# Nanobody design review: an alphaproteobacterial response regulator

Target, a response regulator from Alphaproteobacteria: MTGPLFQKHILTVEDEPLVAMLLEDMLEQEGAIVVGPSMRLDQAMELAQTRKIDAAILDVNLGGQNSFALAELLKERGVPHLFVTGYGESVRSEAQTDAPILAKPFRVTEVRDVLVRLLSETAGR

Starting nanobody (both chains numbered sequentially): QVQLQESGGGLVQAGGSLRLSCAVSGIIFSKNSMYWYRQAPGKQRELVAIIKSSGSTAYADSAKGRFTISRDNTKNTVYLQMDNLKPEDTAVYYCNALDRGNEYWGQGTQVTVSS

The predicted pose of the binder on its target:
Amino acid sequence: MTGPLFQKHILTVEDEPLVAMLLEDMLEQEGAIVVGPSMRLDQAMELAQTRKIDAAILDVNLGGQNSFALAELLKERGVPHLFVTGYGESVRSEAQTDAPILAKPFRVTEVRDVLVRLLSETAGR
Amino acid sequence: QVQLQESGGGLVQAGGSLRLSCAVSGIIFSKNSMYWYRQAPGKQRELVAIIKSSGSTAYADSAKGRFTISRDNTKNTVYLQMDNLKPEDTAVYYCNALDRGNEYWGQGTQVTVSS
């Protein structure tokens, strides 16, 4: 297959089941392999250490915990990632990173486009 | 070429029911997931329900227990059965499909729930 997400392993960390299913469906339509979806930070940390992951989609807030430790683990492994923030969270300046940030509600194609860009940059454009 | 056409909206009193339909052409319907979104006045568009080609479904918290998404692959149609309607459900309802990297939207159907 020819799509840039085909057979890429994408970690999805999202605690809202509807959003998790939306992302899973988009990734499956693109031929990607979904790792997760994980609704808990501890499970996501385990997956990040034990599974092949080409890129990740991270909800900033997972049941009252932020995902920044997970993002650092992924960075250490050379795994690109993007954050998804909840409604109204876009003003948190201390959460600024080099990683892309998308606010909810988002279009699923915005997430797809960011993932494609991240994977392109990692593979050497 | 891809067309999504919603129908079934209207004015209904609180506690009532409506069934929305969305007829789809121009894609292989049986292979695509279908989505219902809604947009209330002054609000951002929100996802209400998903039905995958496998038949698996998920719902927004605001819809659980009251709304049922379903599909008929022989008619290329997705449905949203809305029961126990509340004034807060007043919105334009849109069906949506994602196909090979492109989003397709219907024109929307107005649902108005009066007290």

All structures and outcomes here are computed predictions, not measurements.

## Mutant 1

The binder changes are Y to W at position 35 (CDR1), Y to R at 59 (CDR2) and E to P at 103 (CDR3). Y35 packs against target L22 and hydrogen-bonds to D25, Y59 grazes L18, and E103 pairs with R107 and contacts T109.

Predicted affinity declines sharply from the parent sequence, currently the starting design. W35 keeps its contacts and adds target L18 and M21, but proline cannot form the R107 salt bridge, a plausible cost.

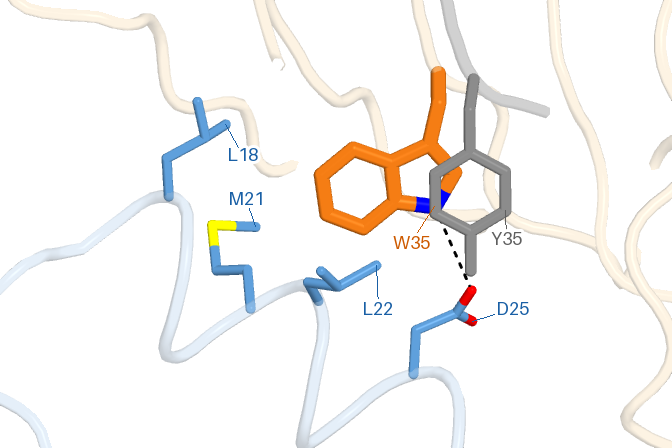
Y to W at 35 beside target L18, M21, L22 and D25, with the old side chain gray, the new one orange and target residues blue. Here and below, any dashes link polar atoms that lie close in one sampled model; the text counts only contacts that most of the models share.

## Mutant 2

This mutant has Y to K at position 35 and I to T at 50 (CDR2). Y35 meets target L22 and D25, while I50 covers L18, M21 and L22.

The pair is likely very detrimental to binding. K35 forms a salt bridge with target D25, but T50 loses L22. Polar side chains may suit this hydrophobic helix face poorly.

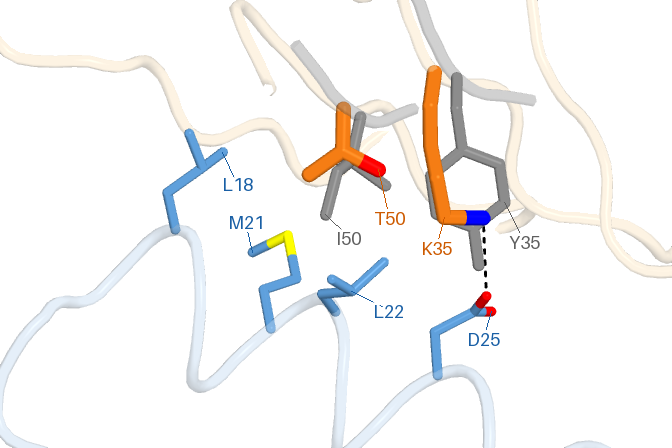
Y to K at 35 and I to T at 50, with target L18, M21, L22 and D25.

## Mutant 3

The changes are K to Y at position 52 (CDR2), L to T at 98 and G to S at 101 (both CDR3). K52 lies against target M21 and pairs with E24 and E28. L98 packs against M26 and V108, and the backbones of L98 and G101 bond to Q29 and R112, respectively.

Together they are predicted to be highly detrimental. No reliable bound structure emerges, though removing the charge facing two glutamates is a reasonable suspect.

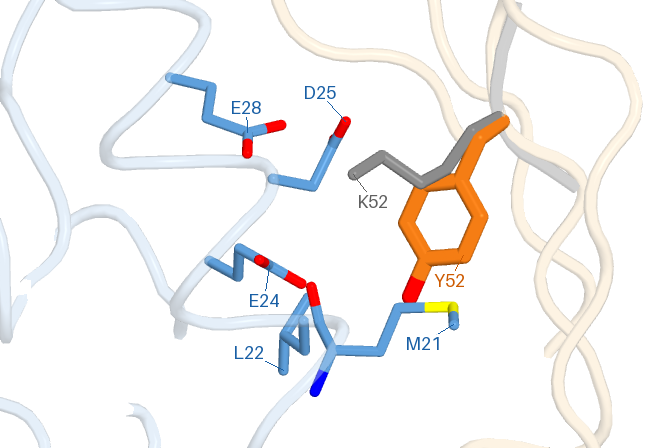
K to Y at 52, overlaid on the parent's pose, with target M21, E24 and E28.

## Mutant 4

Here the binder has I to F at position 50, Y to H at 59 and D to G at 99 (CDR3). I50 sits on the target's hydrophobic patch; Y59 and D99 only brush L18 and Q29.

The mutant is predicted to perform worse than the parent sequence. F50 trades target L22 for D25, and binder K52 loses M21 and E24, suggesting that the ring crowds its neighbor.

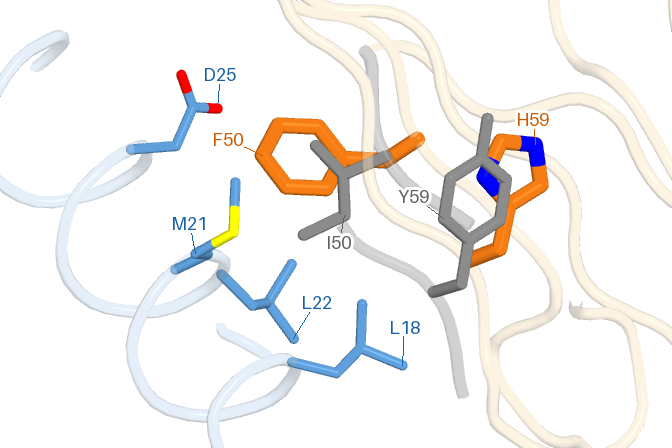
I to F at 50 and Y to H at 59, with target L18, M21, L22 and D25.

## Mutant 5

The changes are T to S at position 57 (CDR2), which skims target M21, and L to V at 98, which contacts M26, Q29 and V108.

Predicted affinity stays about level with the parent sequence. V98 makes only glancing contacts, and binder G101 loses its bond to target R112. The contacts do not explain why this costs so little.

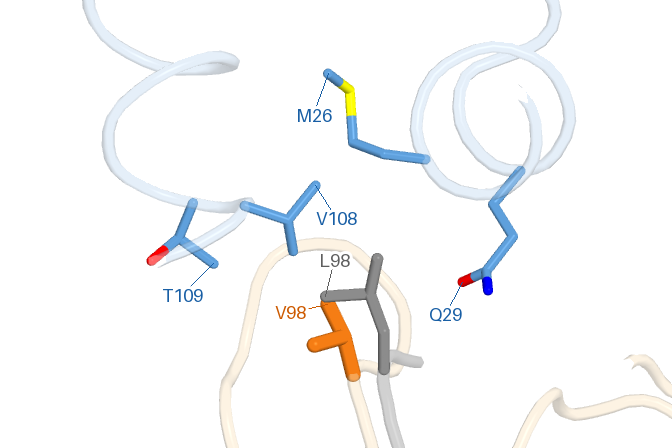
L to V at 98, with target M26, Q29, V108 and T109.

## Mutant 6

This mutant combines S to A at position 33 (CDR1), L to A at 98 and G to R at 101. S33 hydrogen-bonds to target D25, L98 rests on M26 and V108, and G101 bonds to R112.

The combination is likely very damaging to binding, and its placement on the target is uncertain. Alanine may be too small at 98, and R101 could repel target R112.

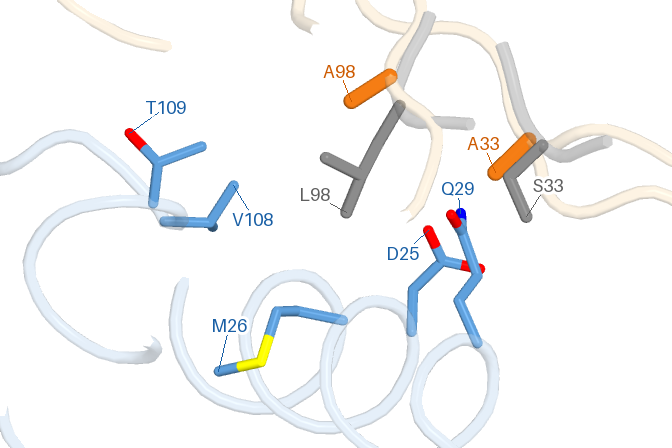
L to A at 98 and S to A at 33, with target D25, M26, Q29 and V108.

## Mutant 7

The changes are S to H at position 33, which bonds to target D25, and K to N at 52, which pairs with E24 and E28.

They are predicted to weaken binding. H33 packs against target D25 and Q29 and bonds to E28, but both salt bridges at 52 disappear, as does binder Y35's bond to D25. Neutral contacts seem a poor substitute.

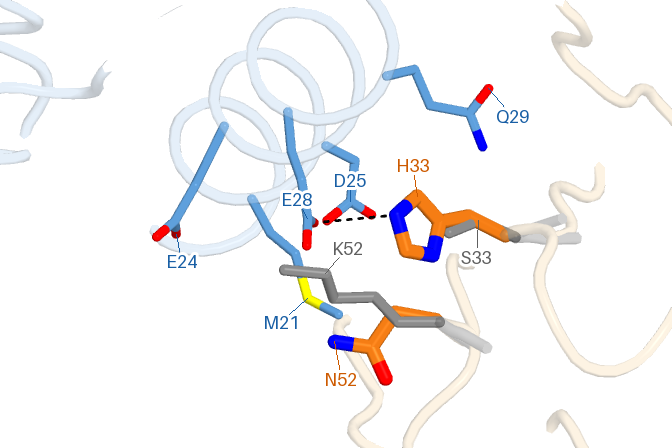
K to N at 52 and S to H at 33, with target E24, D25, E28 and Q29.

## Mutant 8

The binder takes S to A at position 33, S to R at 56 (CDR2) and Y to V at 59. S33 bonds to target D25, S56 has no stable contact, and Y59 grazes L18.

This mutant is predicted to outperform the parent sequence and replaces it. R56 lies against target M21 and forms a salt bridge with E24, probably the main gain, although it is never tested alone. The S33 hydrogen bond appears dispensable.

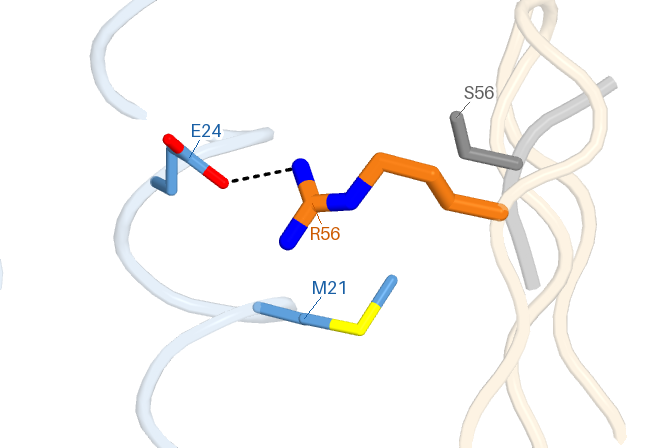
S to R at 56, with target M21 and E24.

## Mutant 9

The changes are S to R at position 53 (CDR2), which has no lasting contact, and L to F at 98, which now packs against target M26 and Q29.

Predicted affinity falls below the parent sequence. F98 adds target V108 and T109, R53 finds no partner, and binder Y35 stops packing against D25. These contacts give no clear cause.

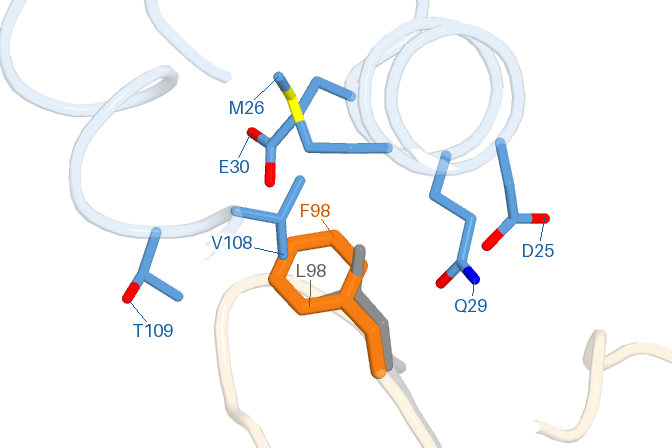
L to F at 98, with target M26, Q29, V108 and T109.

## Mutant 10

K to F at position 31 (CDR1) joins S to R at 53 and L to F at 98. Of the old residues, only L98 holds the target, at M26 and Q29.

The set is likely detrimental to binding. F31 just brushes target Q29, while F98 packs more widely but lacks the backbone bond to Q29, a possible cost.

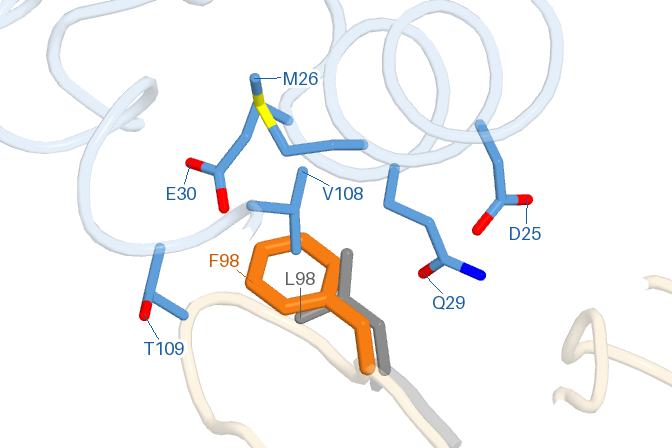
L to F at 98, with target M26, Q29, V108 and T109.

## Mutant 11

F to Y at position 29 (CDR1) accompanies S to R at 53 and L to F at 98. Again, only L98 engages the target, at M26 and Q29.

The changes are predicted to impair binding. Y29 and R53 make no stable contact, and F98 again lacks the bond to target Q29. Mutants 9 to 11 share R53 and F98, so they cannot separate the two.

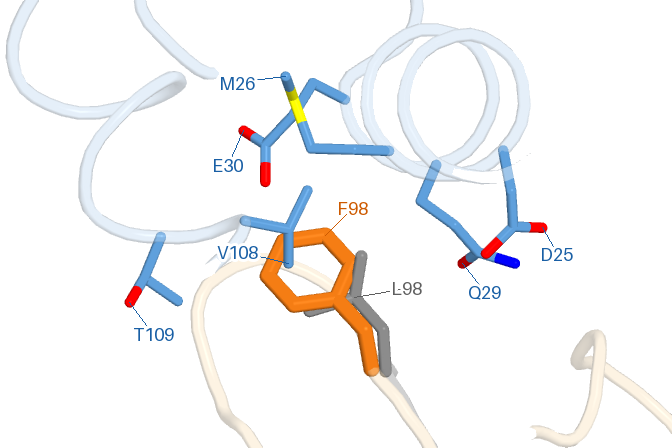
L to F at 98, with target M26, Q29, V108 and T109.

## Mutant 12

The changes are I to K at position 28 (CDR1), L to F at 98 and G to S at 101. I28 has no stable contact, L98 meets target M26 and Q29, and G101 bonds to R112.

The mutant is predicted to perform better and becomes the parent sequence. F98 now spans target L22, D25, M26, Q29 and V108 and keeps the Q29 backbone bond. S101 only grazes R112, but binder R100 gains contacts with T2 and E30. The ring's benefit may depend on S101, K28 or the absence of R53.

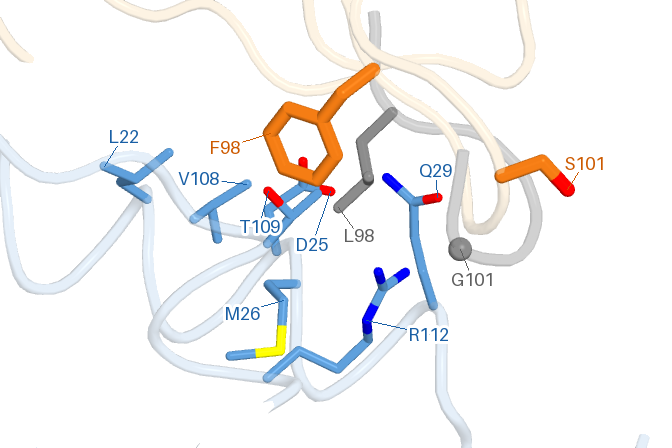
L to F at 98 and G to S at 101, with target L22, M26, Q29, V108 and R112.

## Mutant 13

This mutant has F to Y at position 29 and K to F at 31. Neither old residue contacts the target consistently.

Predicted affinity improves, and both changes enter the parent sequence. Neither new residue makes steady contact, but neighboring binder N32 now bonds to target D25 and E28 and packs against Q29. An indirect adjustment of CDR1 may outweigh the contacts lost with target L22 and T109.

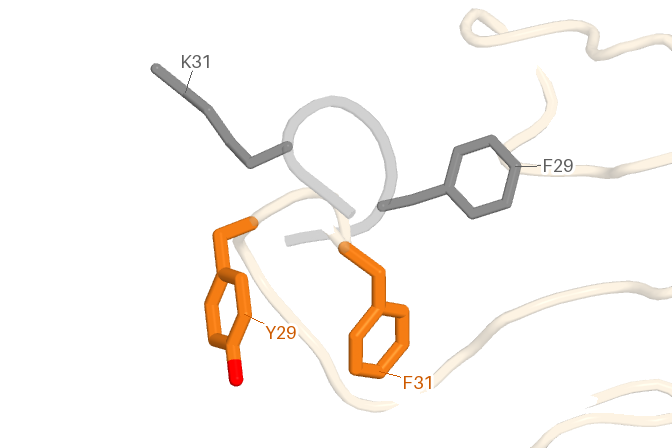
F to Y at 29 and K to F at 31, with the old binder overlaid on the new pose and no target residue close enough to draw.

## Mutant 14

The changes are K to Y at position 52, F to A at 98 and D to Q at 99. K52 pairs with target E24 and E28, F98 covers the surface around M26, and D99 brushes Q29.

They are likely very detrimental to binding, and no dependable pose is found. Losing both the charge and the ring probably removes two anchors.

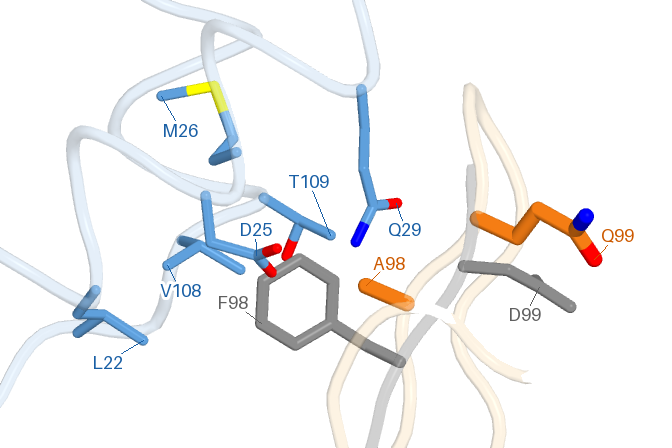
F to A at 98 and D to Q at 99, with target L22, M26, Q29 and V108.

## Mutant 15

Here the changes are Y to R at position 35, F to L at 98 and R to N at 100 (CDR3). Y35 meets target L22 and D25, and F98 packs around M26. R100 pairs with E30 and hydrogen-bonds to T2, Q29 and R112.

The set is predicted to harm binding severely. R35 gains a salt bridge with target D25, but L98 packs against M26 alone, N100 loses E30, T2 and R112, and binder N32 loses both hydrogen bonds. The new charge pair apparently cannot compensate.

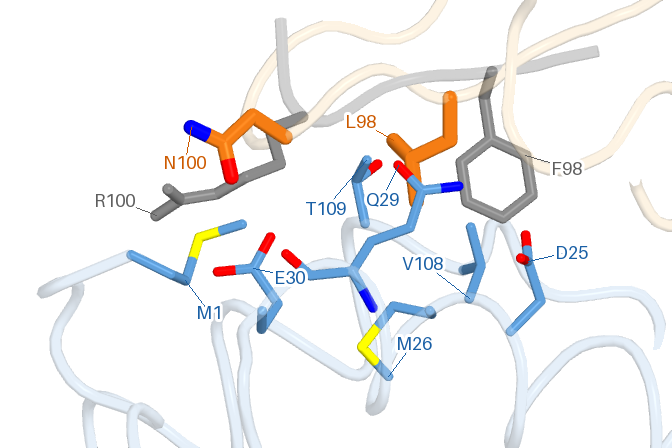
R to N at 100 and F to L at 98, with target M1, M26, Q29 and E30.

## Mutant 16

This mutant has Y to L at position 35, I to S at 50 and F to W at 98. Y35 contacts target L22 and D25, I50 covers L18 and M21, and F98 spans L22 to V108 by way of M26.

It is predicted to perform far worse than the parent sequence, with no trustworthy pose. Reduced cover of the hydrophobic patch or an oversized W98 could be responsible.

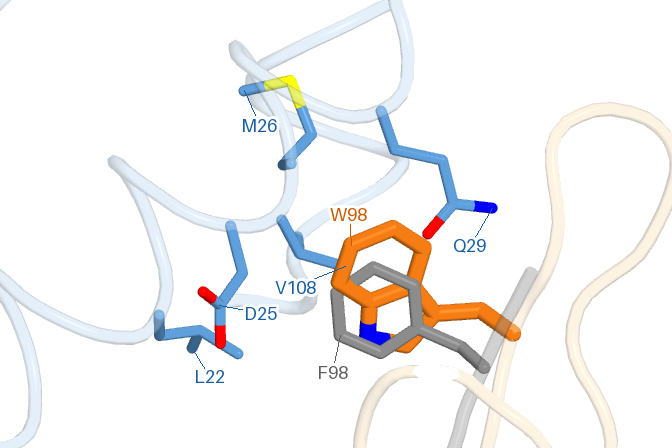
F to W at 98, with target L22, D25, M26, Q29 and V108.

## Mutant 17

The changes are K to I at position 52, A to L at 58 (CDR2) and R to A at 100. K52 pairs with target E24 and E28, A58 rests on L18, and R100 pairs with E30.

Predicted affinity drops steeply, and the binding arrangement is unresolved. Two positive charges facing glutamates are gone, a likely cause, though L58 may also crowd target L18.

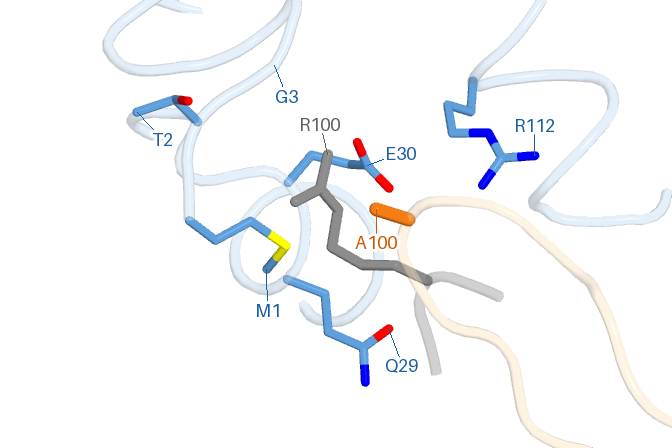
R to A at 100, with target T2, Q29, E30 and R112.

## What the predictions favor

The best design is mutant 13, which also carries the changes from mutants 8 and 12. It is predicted to bind far better than the start, in a confidently modelled complex.

Final sequence: QVQLQESGGGLVQAGGSLRLSCAVSGIKYSFNAMYWYRQAPGKQRELVAIIKSSGRTAVADSAKGRFTISRDNTKNTVYLQMDNLKPEDTAVYYCNAFDRSNEYWGQGTQVTVSS

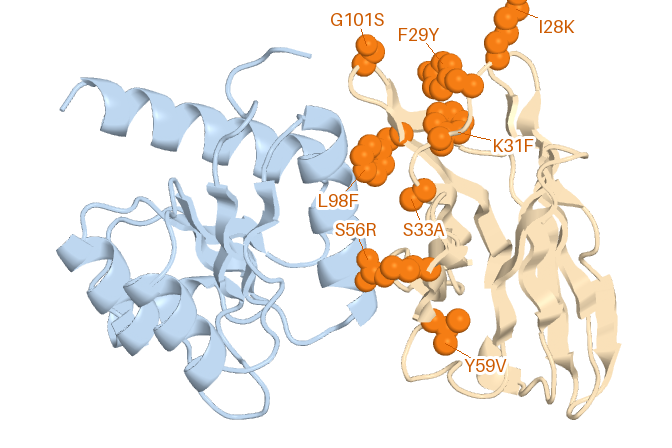
The final complex, with the target pale blue, the binder pale orange and side chains that differ from the start as orange spheres.

The predictions favor a hydrophobic center with charged edges. Binder L47, I50 and A58 cover target L18 and M21. Y35 packs against L22 while bonding to D25, and F98 covers the surface around M26 and V108.

Around that center, long positive side chains suit the target's glutamates: K52 for E24 and E28, R56 for E24, and R100 for E30. Binder N32 supplies hydrogen bonds to target D25 and E28, and E103 answers R107.

The modelled results argue against replacing Y35, K52, R100 or E103, putting polar or aromatic residues at 50, shrinking 98 to alanine or threonine, and combining R53 with F98. Every mutant carries several changes, so these preferences for single positions remain inferences.